Nanobody design against a 2EXR domain-containing protein

The target is a 2EXR domain-containing protein from Eurotiomycetidae.

Target sequence: MAVFHLFPYLPFELRARIWELTVEPRTVEVVHYKNVNTHLLHVVSPTPVPPILQACHEVRTQKALYQKAFTLGSEPRYVWVNFEIDMISIGDTVIDLFKPEQQLIRRLTIEEEYSDYFFYSKSRDLYDFCNVEEIHVICRGGLQDWKVDWENIYWPCPKTNLKLIDKETGQGFTGEELDSMWKWPDEESTSE

Starting nanobody, numbered sequentially: QVQLQESGGGLVQAGGSLRLSCAASGRTSSLYRMGWFRQAPGKEREFVATVRLESNIIVYADFVKGRFTLSRDNAKNMVYLQMNSLKPEDTAVYYCGADTATKRFPPPDDLQYWGQGTQVTVSS

Here is the predicted structure of the unmutated complex.
């Protein structure tokens, strides 16, 4: 907000360091944009571009802060992303449609309604996200059905970095926290 | 131990129908879900449909698009797959699978119990 009138006169190294300190994590939502025939034209993001990118050519050219990504489709567009800190939300889009970026994403959010189809089929696409360190799942229809299978899914990151978030309440839980809310009948009977 | 036995496969022309059956025997009272998977030559086994036995919730793969219907007969421990409007790409070995509600059963690309499979061939 405030304009630092002496900023342009600083050495480049100091200007770059100031930009690095102003970068904050955000959740970047990405969406496929298709024509009426379902052909992919490009990827768009309703997430606002950081104001610093709009105001400063120097920031736009510094790869250490942001890069152009999600350039899929016949009509090339791009989304500004800092893969080191940003959470990438693909929503309820088919997981495997982001293959070019799968190696770049470190923090992933998906939106799912739990089902046996997700468990036995769609969850396999998560393996291709080989650099994911943290995953959030926005759970439509509540958390209870996830309790059966959450531990048996091969998550692309340690299970301690999984968060299951109830879409209606916004409350998030680890899988272990979810287990403590509801006990298996067999678990209590075997404790005798 | 649970044993699963499929039947009802065969050769059918495109547009035709088949009904697959899966009989479960053994310690069936512990079963949580049962369903159908298929494997075409040179491809990995893929999900077709399952039913949760307590709730009767049925889930289908997207490619089914209303052509297949899963049903069951609890008195006989039977699960059926009615396959209509068959296409040549439906040609595969169809497997009945089942599991129990344990936290330590196999990963998503395997089930606790499998039948031997039944061949479905759809000619053009």
């Amino acid at each position: 907000m405030a304009v630092f009138h002496l900023f342009p006169y600083l050495p480049f190294e100091l200007r770059a360091r100031i930009w690095e300190l102003t970068v904050e994590p955000r959740t970047v939502e990405v969406v496929h944009y298709k024509n009426v025939n379902t052909h992919l034209l490009h990827v768009v993001s309703p997430t606002p571009v950081p104001p610093i990118l709009q105001a400063c050519h120097e920031v736009r050219t510094q790869k250490a802060l942001y890069q152009k990504a999600f350039t899929l489709g016949s009509e090339p567009r791009y989304v500004w992303v800092n893969f080191e800190i940003d959470m990438i939300s693909i929503g309820d889009t088919v997981i495997d449609l982001f293959k070019p970026e799968q190696q770049l994403i470190r923090r992933l959010t998906i939106e799912e309604e739990y089902s046996d189809y997700f468990f036995y089929s769609k969850s396999r696409d998560l393996y291709d996200f080989c650099n994911v360190e943290e995953i959030h799942v926005i759970c439509r229809g509540g958390l209870q059905d996830w309790k059966v299978d959450w531990e048996n899914i091969y998550w692309p990151c340690p299970k301690t970095n999984l968060k299951l978030i109830d879409k209606e309440t916004g409350q998030g839980f680890t899988g272990e926290e979810l287990d403590s809310m509801w006990k298996w009948p067999d678990e209590e009977s075997t404790s005798e | 131990q649970v044993q699963l036995q499929e039947s009802g496969g065969g050769l059918v022309q495109a547009g035709g129908s088949l009904r697959l059956s899966c009989a479960a025997s053994g310690r069936t009272s512990s079963l949580y879900r049962m369903g159908w998977f298929r494997q075409a030559p040179g491809k990995e086994r893929e999900f077709v449909a399952t039913v949760r036995l307590e709730s009767n919730i049925i889930v289908y793969a997207d490619f089914v698009k209303g052509r297949f219907t899963l049903s069951r007969d609890n008195a006989k421990n039977m699960v059926y797959l009615q396959m209509n409007s068959l296409k040549p790409e439906d040609t595969a070995v169809y497997y009945c699978g089942a599991d129990t509600a344990t936290k330590r059963f196999p990963p998503p690309d395997d089930l606790q119990y499998w039948g031997q499979g039944t061949q479905v061939t759809v000619s053009s």

Every structure and change in binding described here is a computed prediction, not a measurement.

1. Problem: Binder R33 forms salt bridges with target D116 and D149 and hydrogen-bonds to Y120, while K103 has no stable contact. What does R33H+K103N do? Solution: The mutant is predicted to bind far worse than the start and has no reliable pose. Histidine is shorter and mostly neutral, so lost salt bridges may contribute, though K103N cannot be excluded.

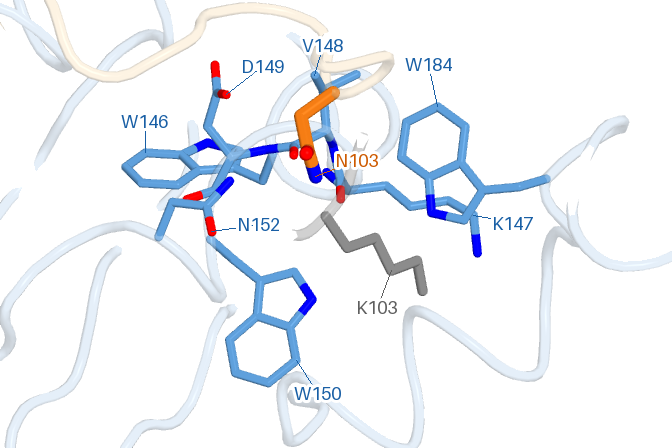
K103N, overlaid on the starting pose near target V148, D149 and N152, with old side chains gray, new ones orange and target residues blue. Here and below, any dashes link polar atoms that lie close in one sampled model; the description keeps to bonds found in a majority of the models.

2. Problem: In CDR2, binder R52 pairs with target D116. How does R52K+K103S fare? Solution: It is predicted to destabilize the complex greatly, leaving the pose uncertain. Lysine keeps the charge but lacks arginine's broad hydrogen-bonding head, which may matter here, although K103 also changes.

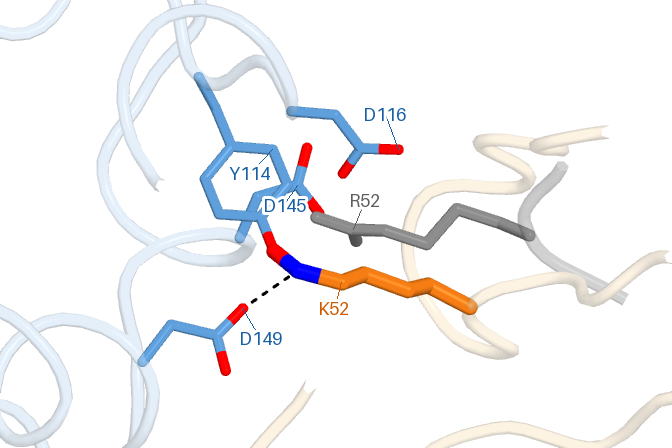
R52K near target Y114, D116, D145 and D149.

3. Problem: In CDR3, binder P106 has no lasting contact and P107 grazes target N152 and Y154. What about P106G+P107R? Solution: This mutant is predicted to bind better and becomes the current lead. G106 brushes target N152, and binder T50 and K103 gain packing on target Y120 and E151. Removing the prolines may let the loop settle, despite R107 lying near the like-charged target R124.

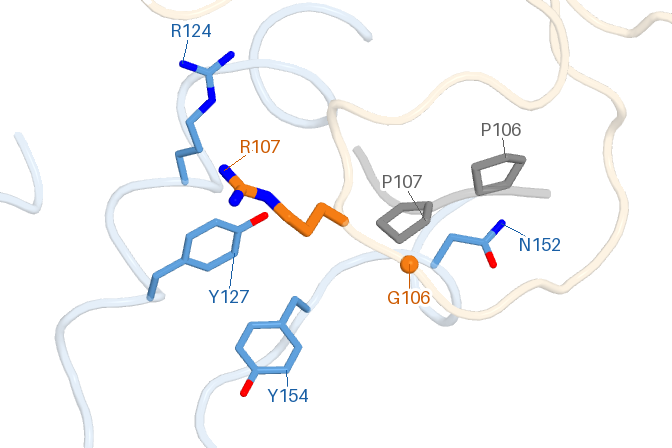
P106G and P107R near target R124, Y127, N152 and Y154.

4. Problem: Binder R52 now bridges to target D116 and D145, and binder D109 to target R124. What follows from R52P+D109N? Solution: It is expected to hurt badly, and no dependable pose emerges. Both replacements remove a paired charge, and proline may also distort CDR2.

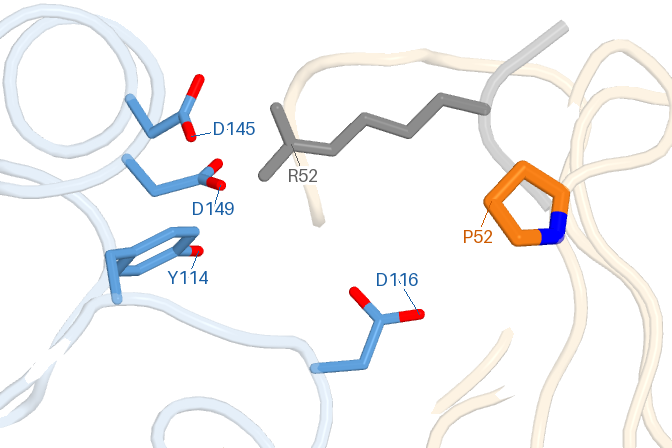
R52P near target Y114, D116, D145 and D149.

5. Problem: Binder Y32 rests against target V148, and R107 lies near target R124. Does Y32V+R107K help or hurt? Solution: Much worse binding is predicted, with no trustworthy placement. Valine may fall short of V148, while lysine leaves the charge repulsion unrelieved.

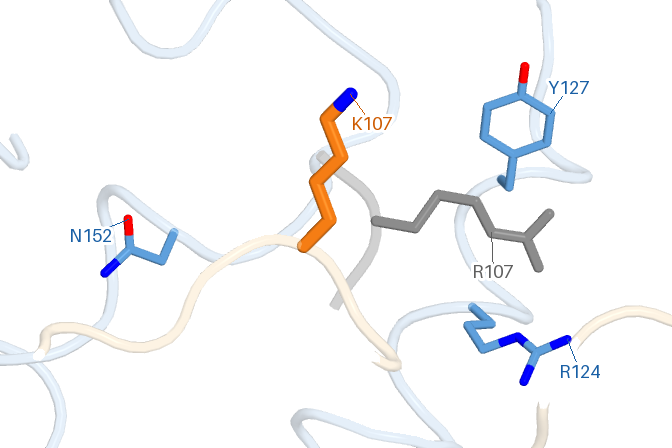
R107K near target R124, Y127 and N152.

6. Problem: Binder R33, D99 and L111 all touch target Y120, and R33 also pairs with D116 and D149. What does R33L+D99V+L111M do? Solution: The complex is predicted to be strongly destabilized, its pose unresolved. Stripping the hydrogen bonds to Y120 along with the salt bridges may be too much at once.

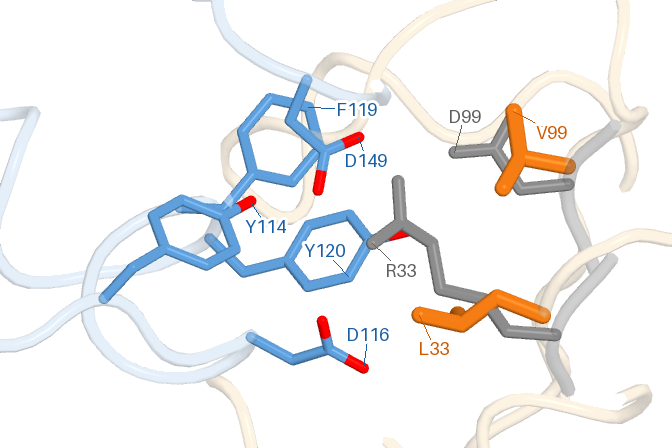
R33L and D99V, overlaid on the lead's pose near target D116, F119, Y120 and D149.

7. Problem: Binder I57 has no regular partner, P108 lies against target F119 and Y154, and L111 against Y120. How does I57K+P108L+L111I compare? Solution: It is predicted to bind far worse and cannot be placed reliably. Altered shapes at 108 and 111 may fit these rings poorly, but no replacement is isolated.

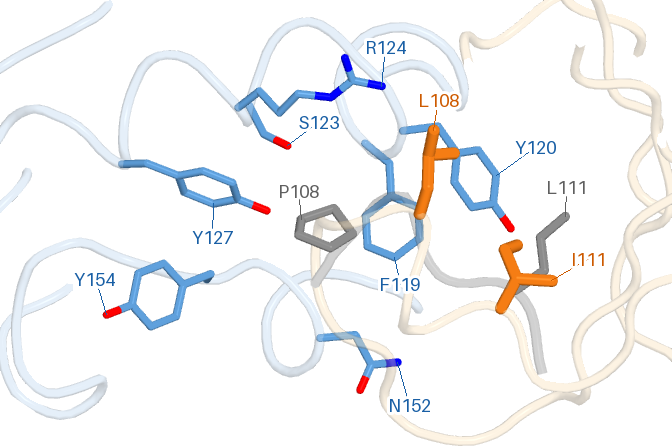
P108L and L111I, overlaid on the lead's pose near target F119, Y120 and Y154.

8. Problem: Binder Y32 and L111 cover target V148 and Y120, respectively. What happens with Y32N+L111N? Solution: These replacements are expected to hurt greatly, leaving the pose in doubt. Small polar asparagines probably cover these hydrophobic surfaces poorly.

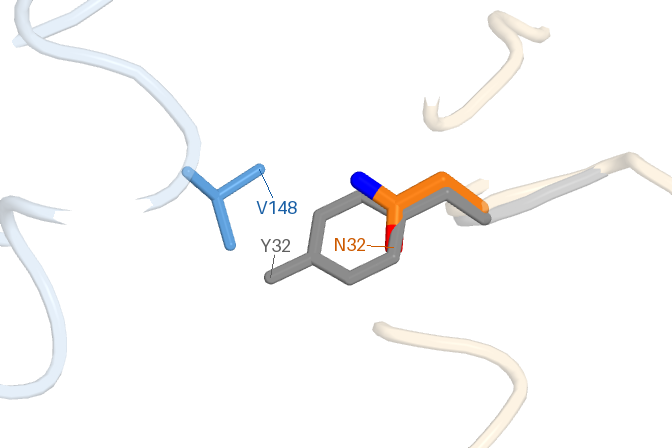
Y32N, overlaid on the lead's pose beside target V148.

9. Problem: Binder Y32 meets target V148, and P108 meets F119 and Y154. What about Y32E+P108T? Solution: Worse binding is predicted. E32 holds no contact, and T108 only skims its neighbors. Binder R104 gains target Y114, D116 and F119, but R33 loses F119, its hydrogen bond to Y120 and its bridge to D149. The losses apparently outweigh the gains.

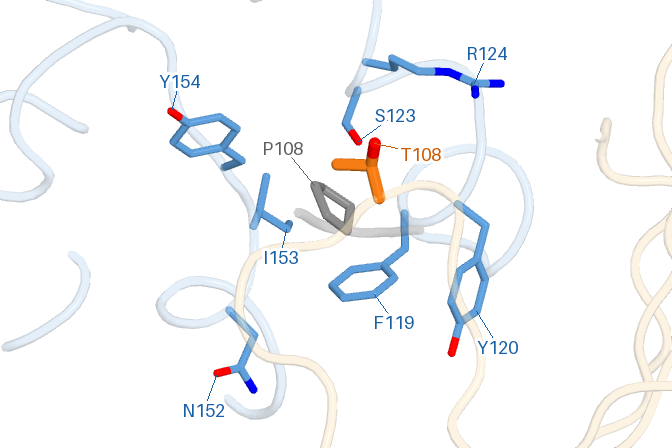
P108T near target F119, Y120, S123 and Y154.

10. Problem: Binder R104 has a backbone hydrogen bond with target N152, while Y32 and L111 touch V148 and Y120. How does Y32H+R104E+L111W fare? Solution: It is predicted to destabilize the complex severely and yields no credible pose. Glutamate may be repelled by this acidic surface, and tryptophan may crowd Y120.

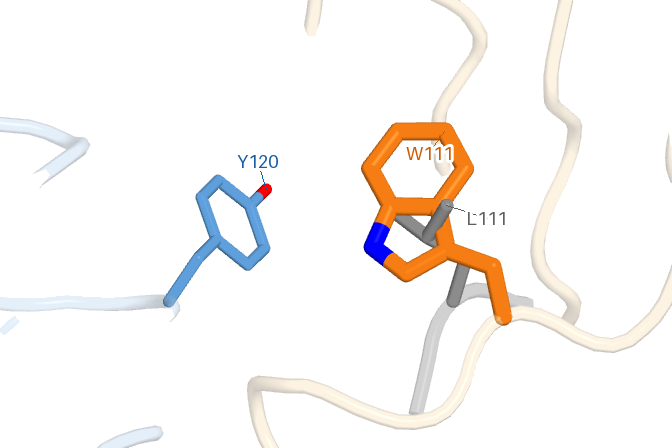
L111W beside target Y120.

11. Problem: Binder V59 sits against target S115 and Y117, while F105 now lacks a consistent contact. What does V59A+F105R do? Solution: The pair is expected to help, and this mutant becomes the current lead. A59 packs against target D116 and R105 grazes N152. Binder D109 gains a hydrogen bond to target Y154, while K103 leaves E151. A closer fit or added positive charge could explain the gain.

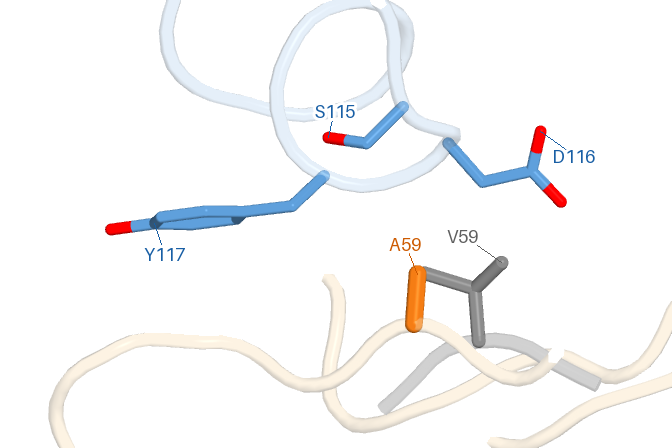
V59A near target S115, D116 and Y117.

12. Problem: Binder T50 hydrogen-bonds to target D116, and R107 now leans on Y154. What follows from T50R+R107F? Solution: Binding is predicted to be far worse, with no settled pose. Arginine may be too bulky at 50 despite its suitable charge, and phenylalanine gives up the charge at 107.

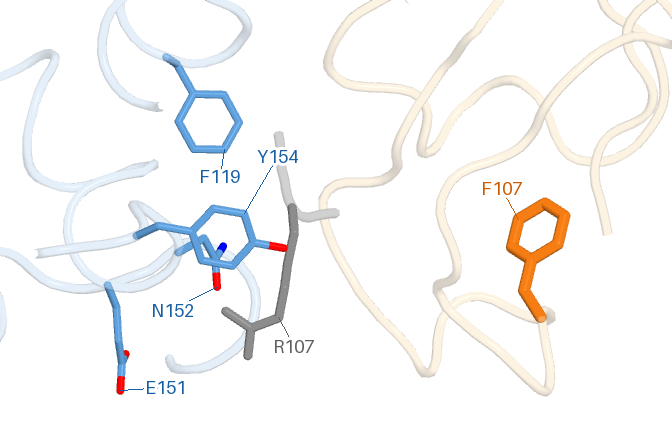
R107F, overlaid on the lead's pose near target F119, N152 and Y154.

13. Problem: Binder I57 has no firm contact, and P108 touches target F119, Y120 and Y154. How does I57R+P108I compare? Solution: It is predicted to bind about equally well, so the current lead stays. The pose shifts, R57 bridges to target D145, and I108 keeps only Y120. CDR3 gains hydrogen bonds to target N152 and Y127 but loses bonds to D179 and Y154, perhaps an even trade.

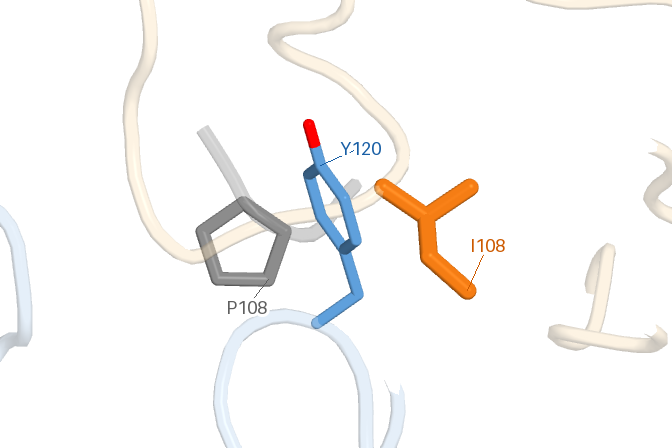
P108I beside target Y120, with the old binder overlaid on the new pose.

14. Problem: Binder R33 engages target D116, F119, Y120 and D149, with I57 and P108 as before. What does R33V+I57R+P108I do? Solution: It is predicted to stabilize the complex and becomes the current lead. Comparison with mutant 13 credits R33V, in this background. In a shifted pose, V33 and I108 pack against target Y120, R57 binds D145 and the Y114 backbone, and R104 reaches D116 and F119. Binder Y32, F37 and T50 lose contacts. Valine probably makes room for R104 to take over from R33.

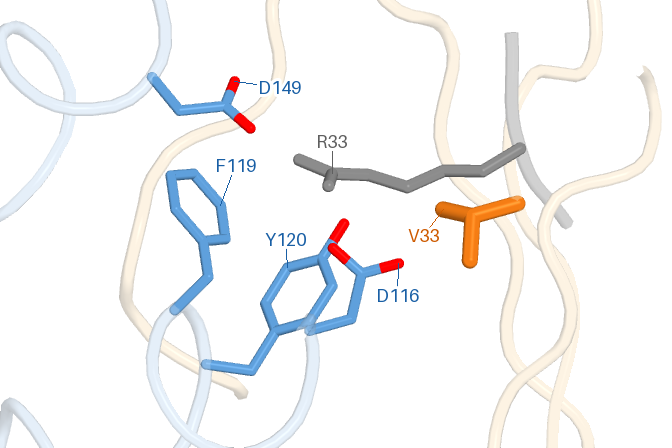
R33V near target D116, F119, Y120 and D149.

15. Problem: Binder V33 touches target Y120, and R105 packs against and hydrogen-bonds to Y154. What about V33R+R105Y? Solution: This is expected to hurt. R33 regains its old contacts, but R104 loses target D116, R57 loses the Y114 backbone, and Y105 makes only glancing contacts. R33 and R104 may compete for one site, though R105Y could also be responsible.

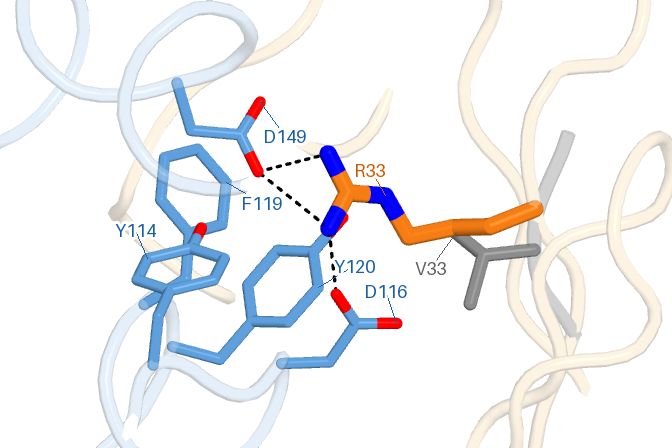
V33R near target Y114, D116, F119, Y120 and D149.

The best design is mutant 14, carrying R33V+I57R+V59A+F105R+P106G+P107R+P108I. It is predicted to bind far better than the start, with a confidently modelled interface.

Final sequence: QVQLQESGGGLVQAGGSLRLSCAASGRTSSLYVMGWFRQAPGKEREFVATVRLESNRIAYADFVKGRFTLSRDNAKNMVYLQMNSLKPEDTAVYYCGADTATKRRGRIDDLQYWGQGTQVTVSS

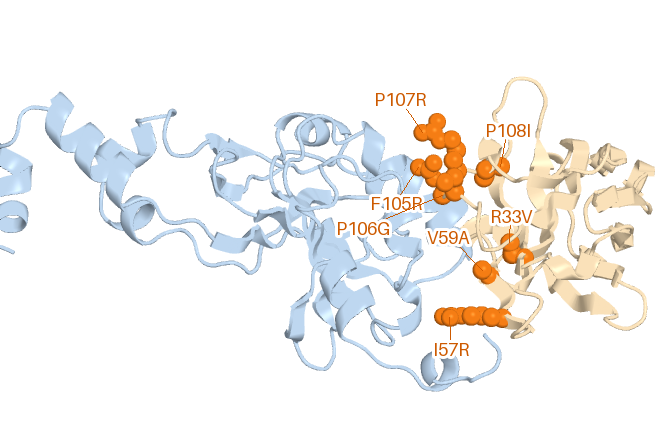
The final complex, with the target pale blue, the binder pale orange and side chains that differ from the start as orange spheres.

The predictions favor arginines at binder 52, 57 and 104, facing the target's acidic D116, D145 and D149. Target Y120 favors hydrophobic neighbors, here V33, F47, I108 and L111, plus hydrogen bonds from D99 and R104. Binder F47, A61 and D62 cover target Y117, and small A59 fits against D116. In CDR3, R105, G106, R107 and D110 suit the patch formed by target Y127, N152 and Y154.

The predictions argue against replacing binder R52 or L111, adding bulk at 50, or making 104 acidic, although each was tried only alongside other replacements. The same caution applies to Y32, even though its contact eventually disappears. Position 33 depends on context: giving up its arginine is favored only in the mutant where R57 and I108 are present and R104 takes over the salt bridges.